# Substitutions in a minibinder against Contactin-associated protein-like 4

The target is the F5/8 type C domain of human Contactin-associated protein-like 4.

Target sequence: CDDPLVSALPQASFSSSSELSSSHGPGFARLNRRDGAGGWSPLVSNKYQWLQIDLGERMEVTAVATQGGYGSSNWVTSYLLMFSDSGWNWKQYRQEDSIWGFSGNANADSVVYYRLQPSIKARFLRFIPLEWNPKGRIGMRIEVFGC

Starting binder sequence: MISEEQMLEDIRLLDELKAKGVIKESEYNSTMQIVLAAAGAGIGKYAESDDYQYLLKNFSPEEINENREQMIKALKEKKKEYEEEQKAKQ

All structures and binding changes described here are computational predictions, not experimental observations.

## Helix 3 and the target's W88 loop

Problem: Is the binder's K57N variant predicted to bind more tightly than the starting design?

Solution: No, predicted binding is essentially unchanged. K57 in binder helix 3 hydrogen-bonds to target N89, whereas the shorter asparagine finds no lasting partner. Binder K45 and Y46 gain contact with target W88, which may compensate. The starting sequence remains the working design.

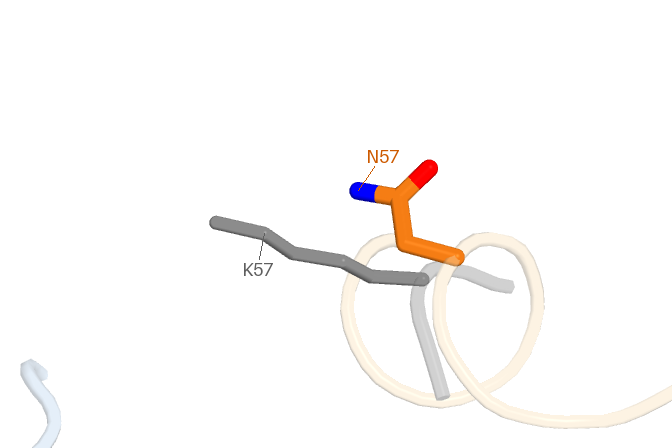
K57N, with the old binder overlaid on the new pose, the old side chain gray and the new one orange; target residues, blue in close-ups, are too distant to draw here. The close-ups each come from a single predicted structure, whose polar contacts are dashed; the text goes by what most predictions agree on, which may be fewer bonds.

Problem: Is binding expected to improve with D50Y+K57S+A74V?

Solution: No, it is predicted to worsen. D50 in helix 3 only grazes target G87 and W88, while tyrosine lies against target M82, W88, N89 and W90 and makes a backbone hydrogen bond with W88. S57 loses the bond to target N89, and V74 in helix 4 touches target V44 as well as L43. The added packing does not explain the loss, and no substitution can be singled out.

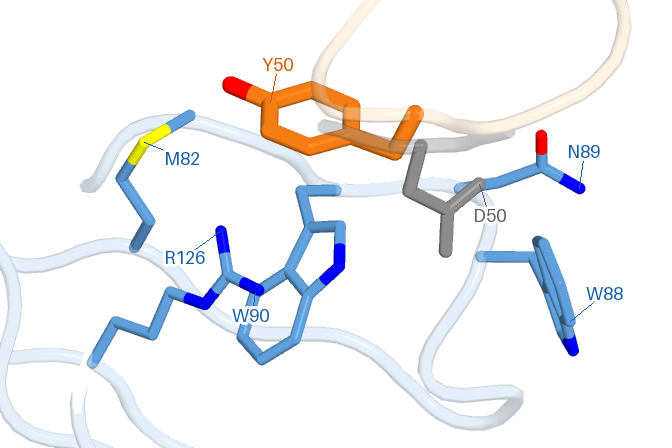
D50Y near target M82, W88, N89, W90 and R126, with the old binder overlaid on the new pose.

Problem: Is D50V worth synthesizing for tighter binding?

Solution: Probably not; predicted binding looks unchanged. Valine rests more firmly against target G87 and W88 than aspartate does. Other packing appears too, but binder K24 loses its salt bridge to target E19, so the changes may cancel.

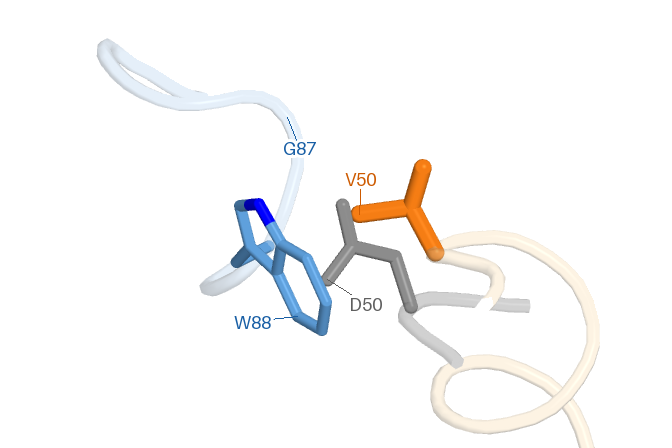
D50V beside target G87 and W88.

## Helix 2 and the target's E19 loop

Problem: Does the E27Q variant bind more tightly in the model?

Solution: Yes, it is predicted to bind more tightly. E27 in helix 2 makes only glancing contact with target E19. Glutamine packs against target S18 and hydrogen-bonds to the E19 backbone, while binder D51 gains contact with target W50. In this pose, a neutral amide that can donate a hydrogen bond plausibly suits the loop better than a carboxylate. E27Q enters the working design.

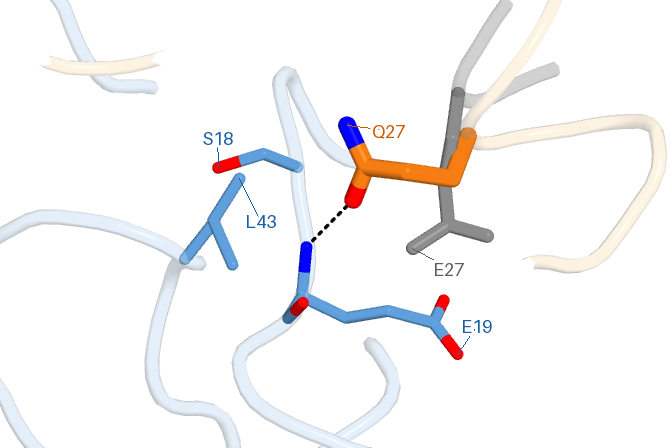
E27Q beside target S18, E19 and L43.

Problem: Is the binder predicted to do better with Q27H+D51Y+A74Y?

Solution: No, far worse. The complex cannot be modelled reliably, so the new contacts are unknown. In the working design, Q27 engages target S18 and E19, D51 in helix 3 touches target W50 and forms a salt bridge with target R126, and A74 sits against target L43. Losing the charge pair or crowding the alanine's site could each contribute.

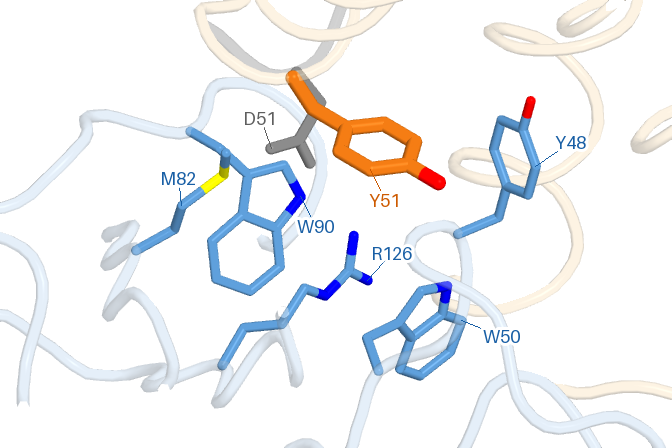
D51Y near target Y48, W50, M82, W90 and R126, with the old binder overlaid on the new pose.

## Helices 4 and 2 along the target's loops

Problem: Is E63V+N67V worth making to tighten binding?

Solution: No, the prediction is that it probably binds worse. Both helix 4 positions keep their contact with target Y48, but valine cannot reproduce the hydrogen bonds from N67 to target N46 and Q49. The binder also shifts, breaking the bonds from its Q27 and S30 to the target backbone.

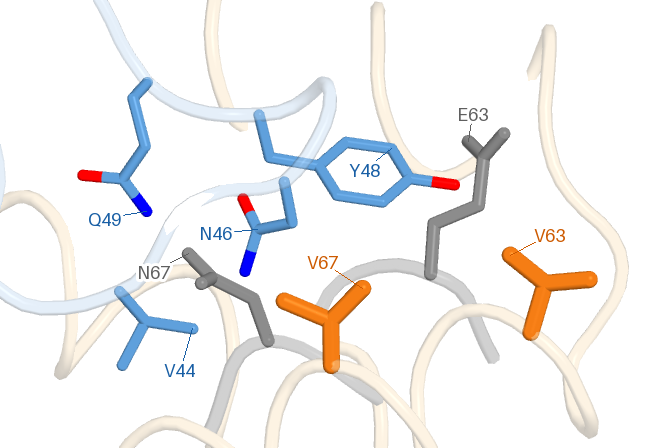
E63V+N67V with target V44, N46, Y48 and Q49.

Problem: Is Q70E+K78L expected to bind more tightly than the working design?

Solution: No, predicted binding is weaker. In helix 4, E70 keeps glutamine's hydrogen bond to target N46 but loses the packing. K78 bonds to the backbone of target L20 and lies against target L43, whereas leucine only brushes L43. Binder M71 also leaves target V44, suggesting that this part of the helix is less well seated.

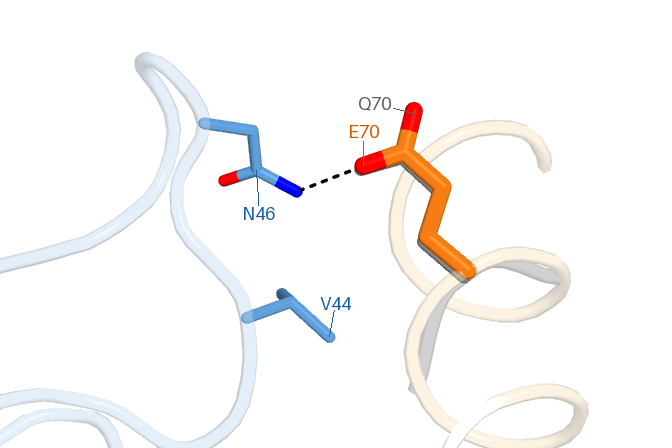
Q70E beside target V44 and N46.

Problem: Does modelled binding improve with M1N+S26A+Q33I?

Solution: No, it stays about the same in the model. Neither the binder's first residue nor position 33 in helix 2 holds a target contact, before or after. Position 26 trades a light touch on target E19 for others on S16, S17 and W50. As the binder shifts, its I34 meets target Y48, but its K24 and Q27 lose polar contacts with target E19.

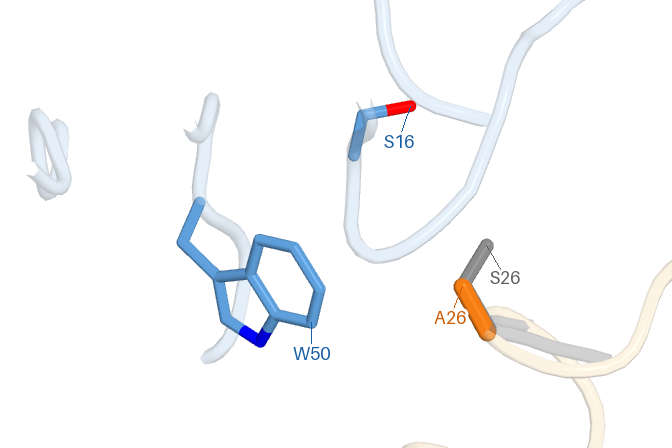
S26A near target S16 and W50, with the old binder overlaid on the new pose.

Problem: Would S26A alone be worth synthesizing?

Solution: Probably not; computed binding looks unchanged. Serine scarcely reaches target E19 and alanine has no persistent contact, so the hydroxyl seems to contribute little. Binder Q27 gains contact with target L43, while the salt bridge from K24 to target E19 is lost.

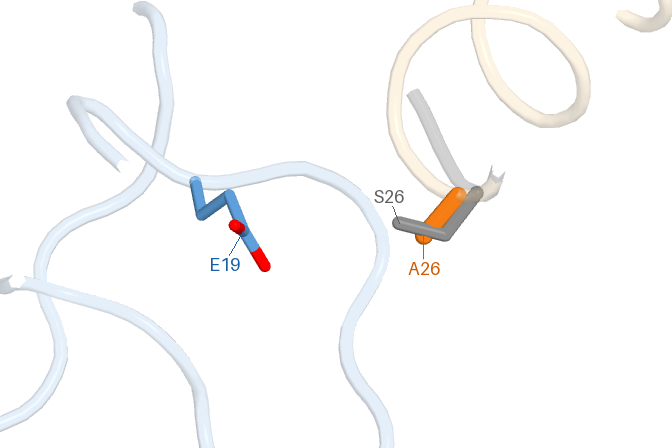
S26A with target E19.

## Around target N46 and Y48

Problem: Is the N67W variant predicted to bind more tightly?

Solution: No, predicted binding is essentially unchanged. Tryptophan exchanges asparagine's hydrogen bonds to target N46 and Q49 for packing across N46, K47 and Y48. The binder moves, gaining contact with target S17 but losing D50's contacts with target G87 and W88. The broad ring may only repay what is given up.

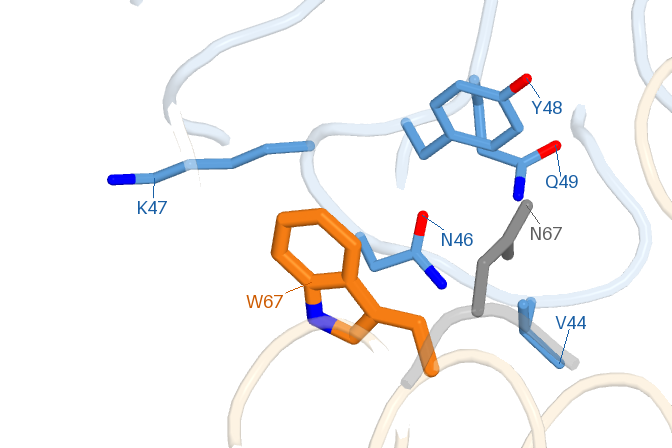
N67W among target V44, N46, K47, Y48 and Q49.

Problem: Should the binder hold the target better with Q27I+N67I?

Solution: No, it is expected to bind about the same. I27 still touches target S18, and I67 rests on target N46 and Y48, but neither side chain can hydrogen-bond as the amides do. In the altered pose, binder Q33 bonds to target Y48 and binder I34 packs against it, perhaps offsetting those losses.

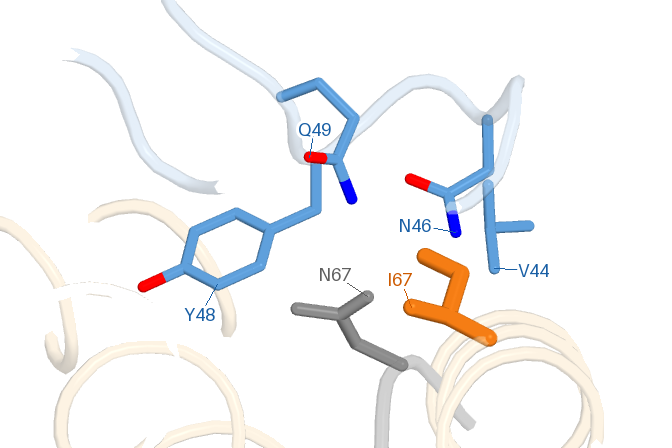
N67I beside target V44, N46, Y48 and Q49.

Problem: Is N67M+Q70L worth synthesizing for tighter binding?

Solution: Probably not; modelled binding hardly moves. Both positions lose their hydrogen bonds to target N46, and position 67 also loses its bond to target Q49. M67 stays against target Y48, while L70 just reaches target V44 in a shifted pose. These bonds appear replaceable, possibly by new contacts such as binder S26 bonding to the backbone of target S16.

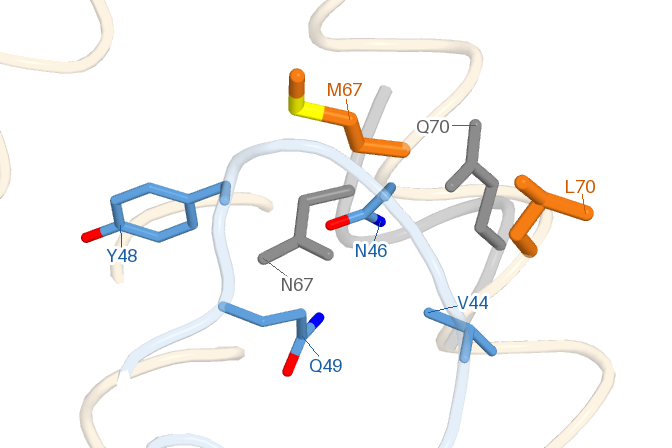
N67M+Q70L with target V44, N46, Y48 and Q49.

Problem: Does Q33I+N67F bind more tightly than the working design in the model?

Solution: Yes, it is predicted to bind far more tightly. F67 gives up asparagine's hydrogen bonds and packs against target N46 and Y48. Position 33, previously out of contact, now brushes the same tyrosine. The pose shifts, and helix 2 exchanges its bonds to the target backbone at S17 and E19 for one from binder S26 to target S16.

A reasonable inference is that phenylalanine and isoleucine help form a well-fitting nonpolar surround for target Y48. Hydrophobicity at 67 is not sufficient, since designs with valine, tryptophan, isoleucine or methionine there bring no gain. The earlier design containing Q33I brings none either, but N67F is never tested alone, so the credit belongs to the pair. Both join the working design.

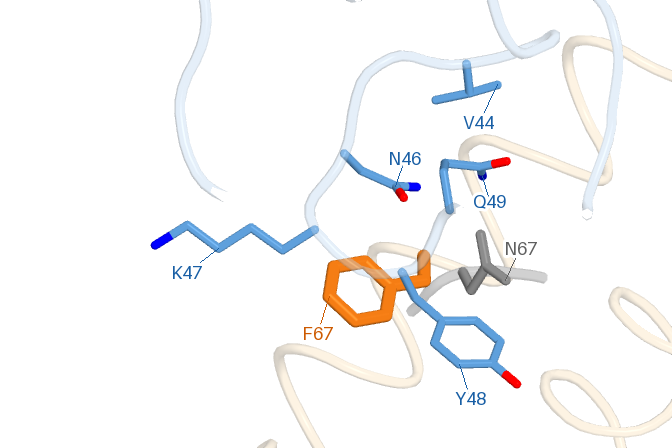
N67F among target V44, N46, K47, Y48 and Q49.

Problem: Is binding predicted to improve with S30Y+L55I?

Solution: No, it is predicted to be far worse. S30 in helix 2 touches target S17; tyrosine keeps that contact, adds target Y48 and W50, and bonds to the Y48 backbone. In helix 3, L55 packs against target Y48, but isoleucine does not. Binder I34 and Y54 also lose that tyrosine, and Y54 loses target M82. The bulk at 30, the different branching at 55, or both may disrupt the packing around target Y48.

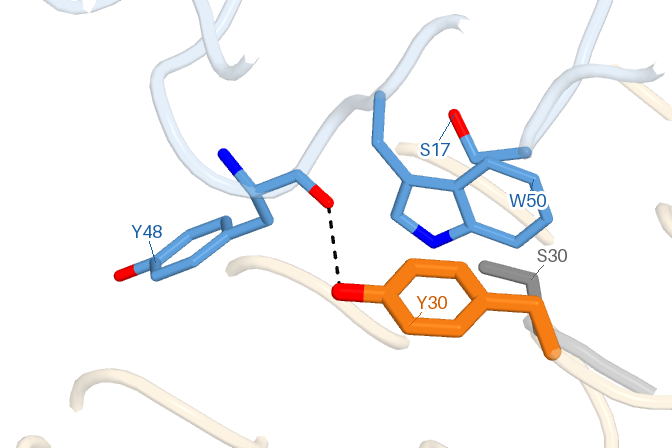
S30Y beside target S17, Y48 and W50.

## The target's S16 to E19 stretch and neighbouring surfaces

Problem: Is S26A+K45E+N65D worth making for tighter binding?

Solution: Yes, likely, though the predicted gain is slight. A26 loses serine's bond to the backbone of target S16 and lightly touches target S16, S17 and W50. Binder positions 45, in a loop, and 65, in helix 4, have no lasting target contact before or after. The contacts do not explain the gain. All three substitutions are carried into the working design.

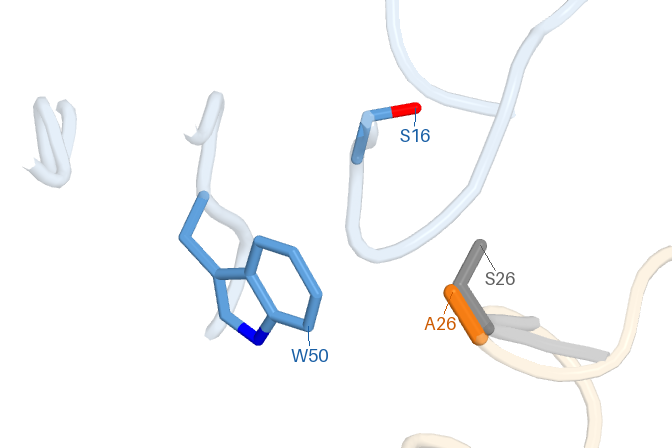
S26A beside target S16 and W50.

Problem: Is Q27E, which restores the starting residue, expected to tighten binding?

Solution: No, predicted binding is essentially unchanged. Q27 now lies against target S17 and S18. Glutamate keeps the S18 contact and bonds to the backbone of target E19, though close to that residue's negative charge. Bonding and repulsion may balance, and glutamine's earlier advantage appears to depend on the surrounding design.

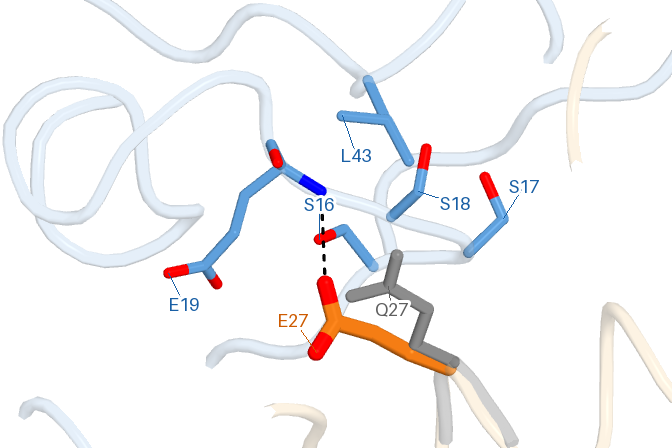
Q27E with target S16, S17, S18, E19 and L43.

Problem: Does modelled binding improve with I34W+D51F+Y54S?

Solution: No, it is far worse in the model, and no dependable binding pose emerges. In the working design, I34 and Y54 pack against target Y48, Y54 also meets target M82, and D51 pairs with target R126. Tryptophan may overfill its site, serine removes an aromatic surface, and phenylalanine cannot form a salt bridge. Both designs that replace D51 fare very badly, which suggests that its charge matters, although neither isolates it.

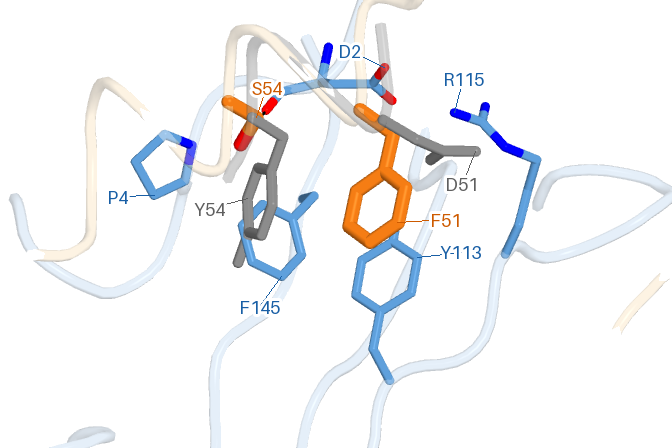
D51F+Y54S with target D2, P4, Y113, R115 and F145, the old binder overlaid on the new pose.

Problem: Is Q27T+F59W worth synthesizing?

Solution: No, it is predicted to bind slightly worse. T27 keeps contact with target S18 and replaces packing on target S17 with a bond to its backbone. In a binder loop, W59 rests on target K47 just as phenylalanine does, so the larger ring finds no new partner. The contacts offer no clear cause for the small loss.

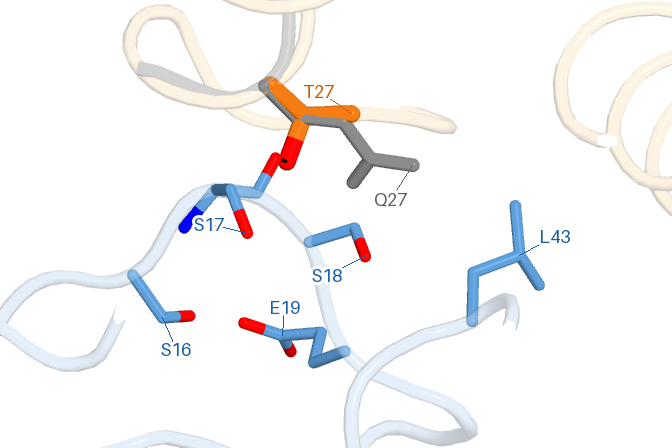
Q27T with target S16, S17, S18, E19 and L43.

Problem: Is Q27H+I34L+L75I predicted to bind more tightly than the working design?

Solution: No, computed binding is about the same. H27 preserves the packing on target S17 and S18, and L34 preserves that on target Y48. In helix 4, I75 reaches target L43 less well than leucine, while binder S30 gains a bond to the backbone of target S17. Histidine's acceptability here hints that the earlier loss with Q27H+D51Y+A74Y owes more to the tyrosines, though the background differs.

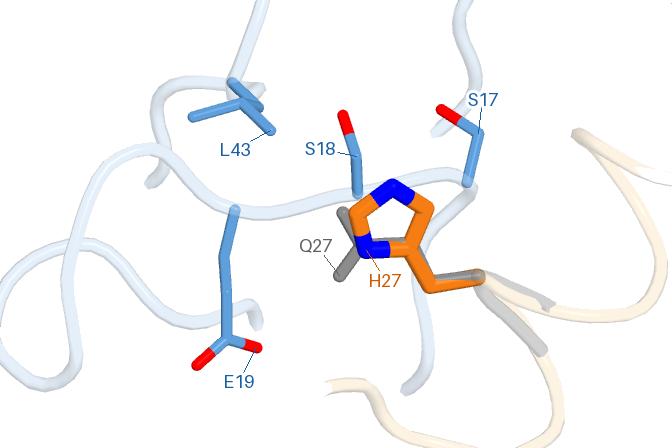
Q27H beside target S17, S18, E19 and L43.

## The whole interface

The best design carries S26A+E27Q+Q33I+K45E+N65D+N67F and is predicted to bind far better than the start, with a confidently modelled interface.

Final sequence: MISEEQMLEDIRLLDELKAKGVIKEAQYNSTMIIVLAAAGAGIGEYAESDDYQYLLKNFSPEEIDEFREQMIKALKEKKKEYEEEQKAKQ

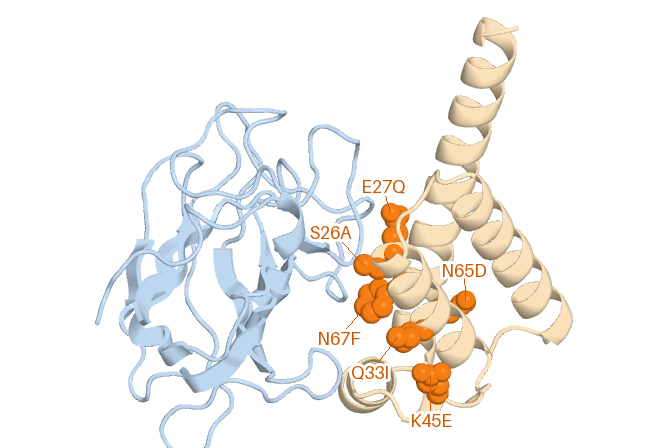
The final complex, with the target pale blue, the binder pale orange and side chains that differ from the start as orange spheres.

The predictions favor a fitted nonpolar surround for target Y48, supplied by binder I34, Y54, L55 and F67, with I33 at its edge and F59 against neighbouring target K47. The largest gain comes from F67 and I33 together. Shape seems to matter, since designs with other hydrophobic residues at 67 do not improve, although leucine is tolerated at 34.

Around this centre, the favored designs keep an acidic D51 opposite target R126 and a basic K24 opposite target E19. In helix 4, Q70 hydrogen-bonds to target N46, while M71, A74, L75 and K78 cover target L43. Binder position 27 accepts several side chains against target S18, with glutamine a sound choice, and a small residue at 30 appears the safer option.

The predictions argue against combinations that replace D51 with an aromatic residue, put bulky rings at binder positions 30, 34 or 74, strip packing from target Y48, or change Q70 and K78 to glutamate and leucine. These cautions rest on grouped substitutions, so individual blame is uncertain. Extra contacts at one position are a poor guide: tyrosine at binder 30 or 50 touches more of the target, yet both designs are predicted to bind worse.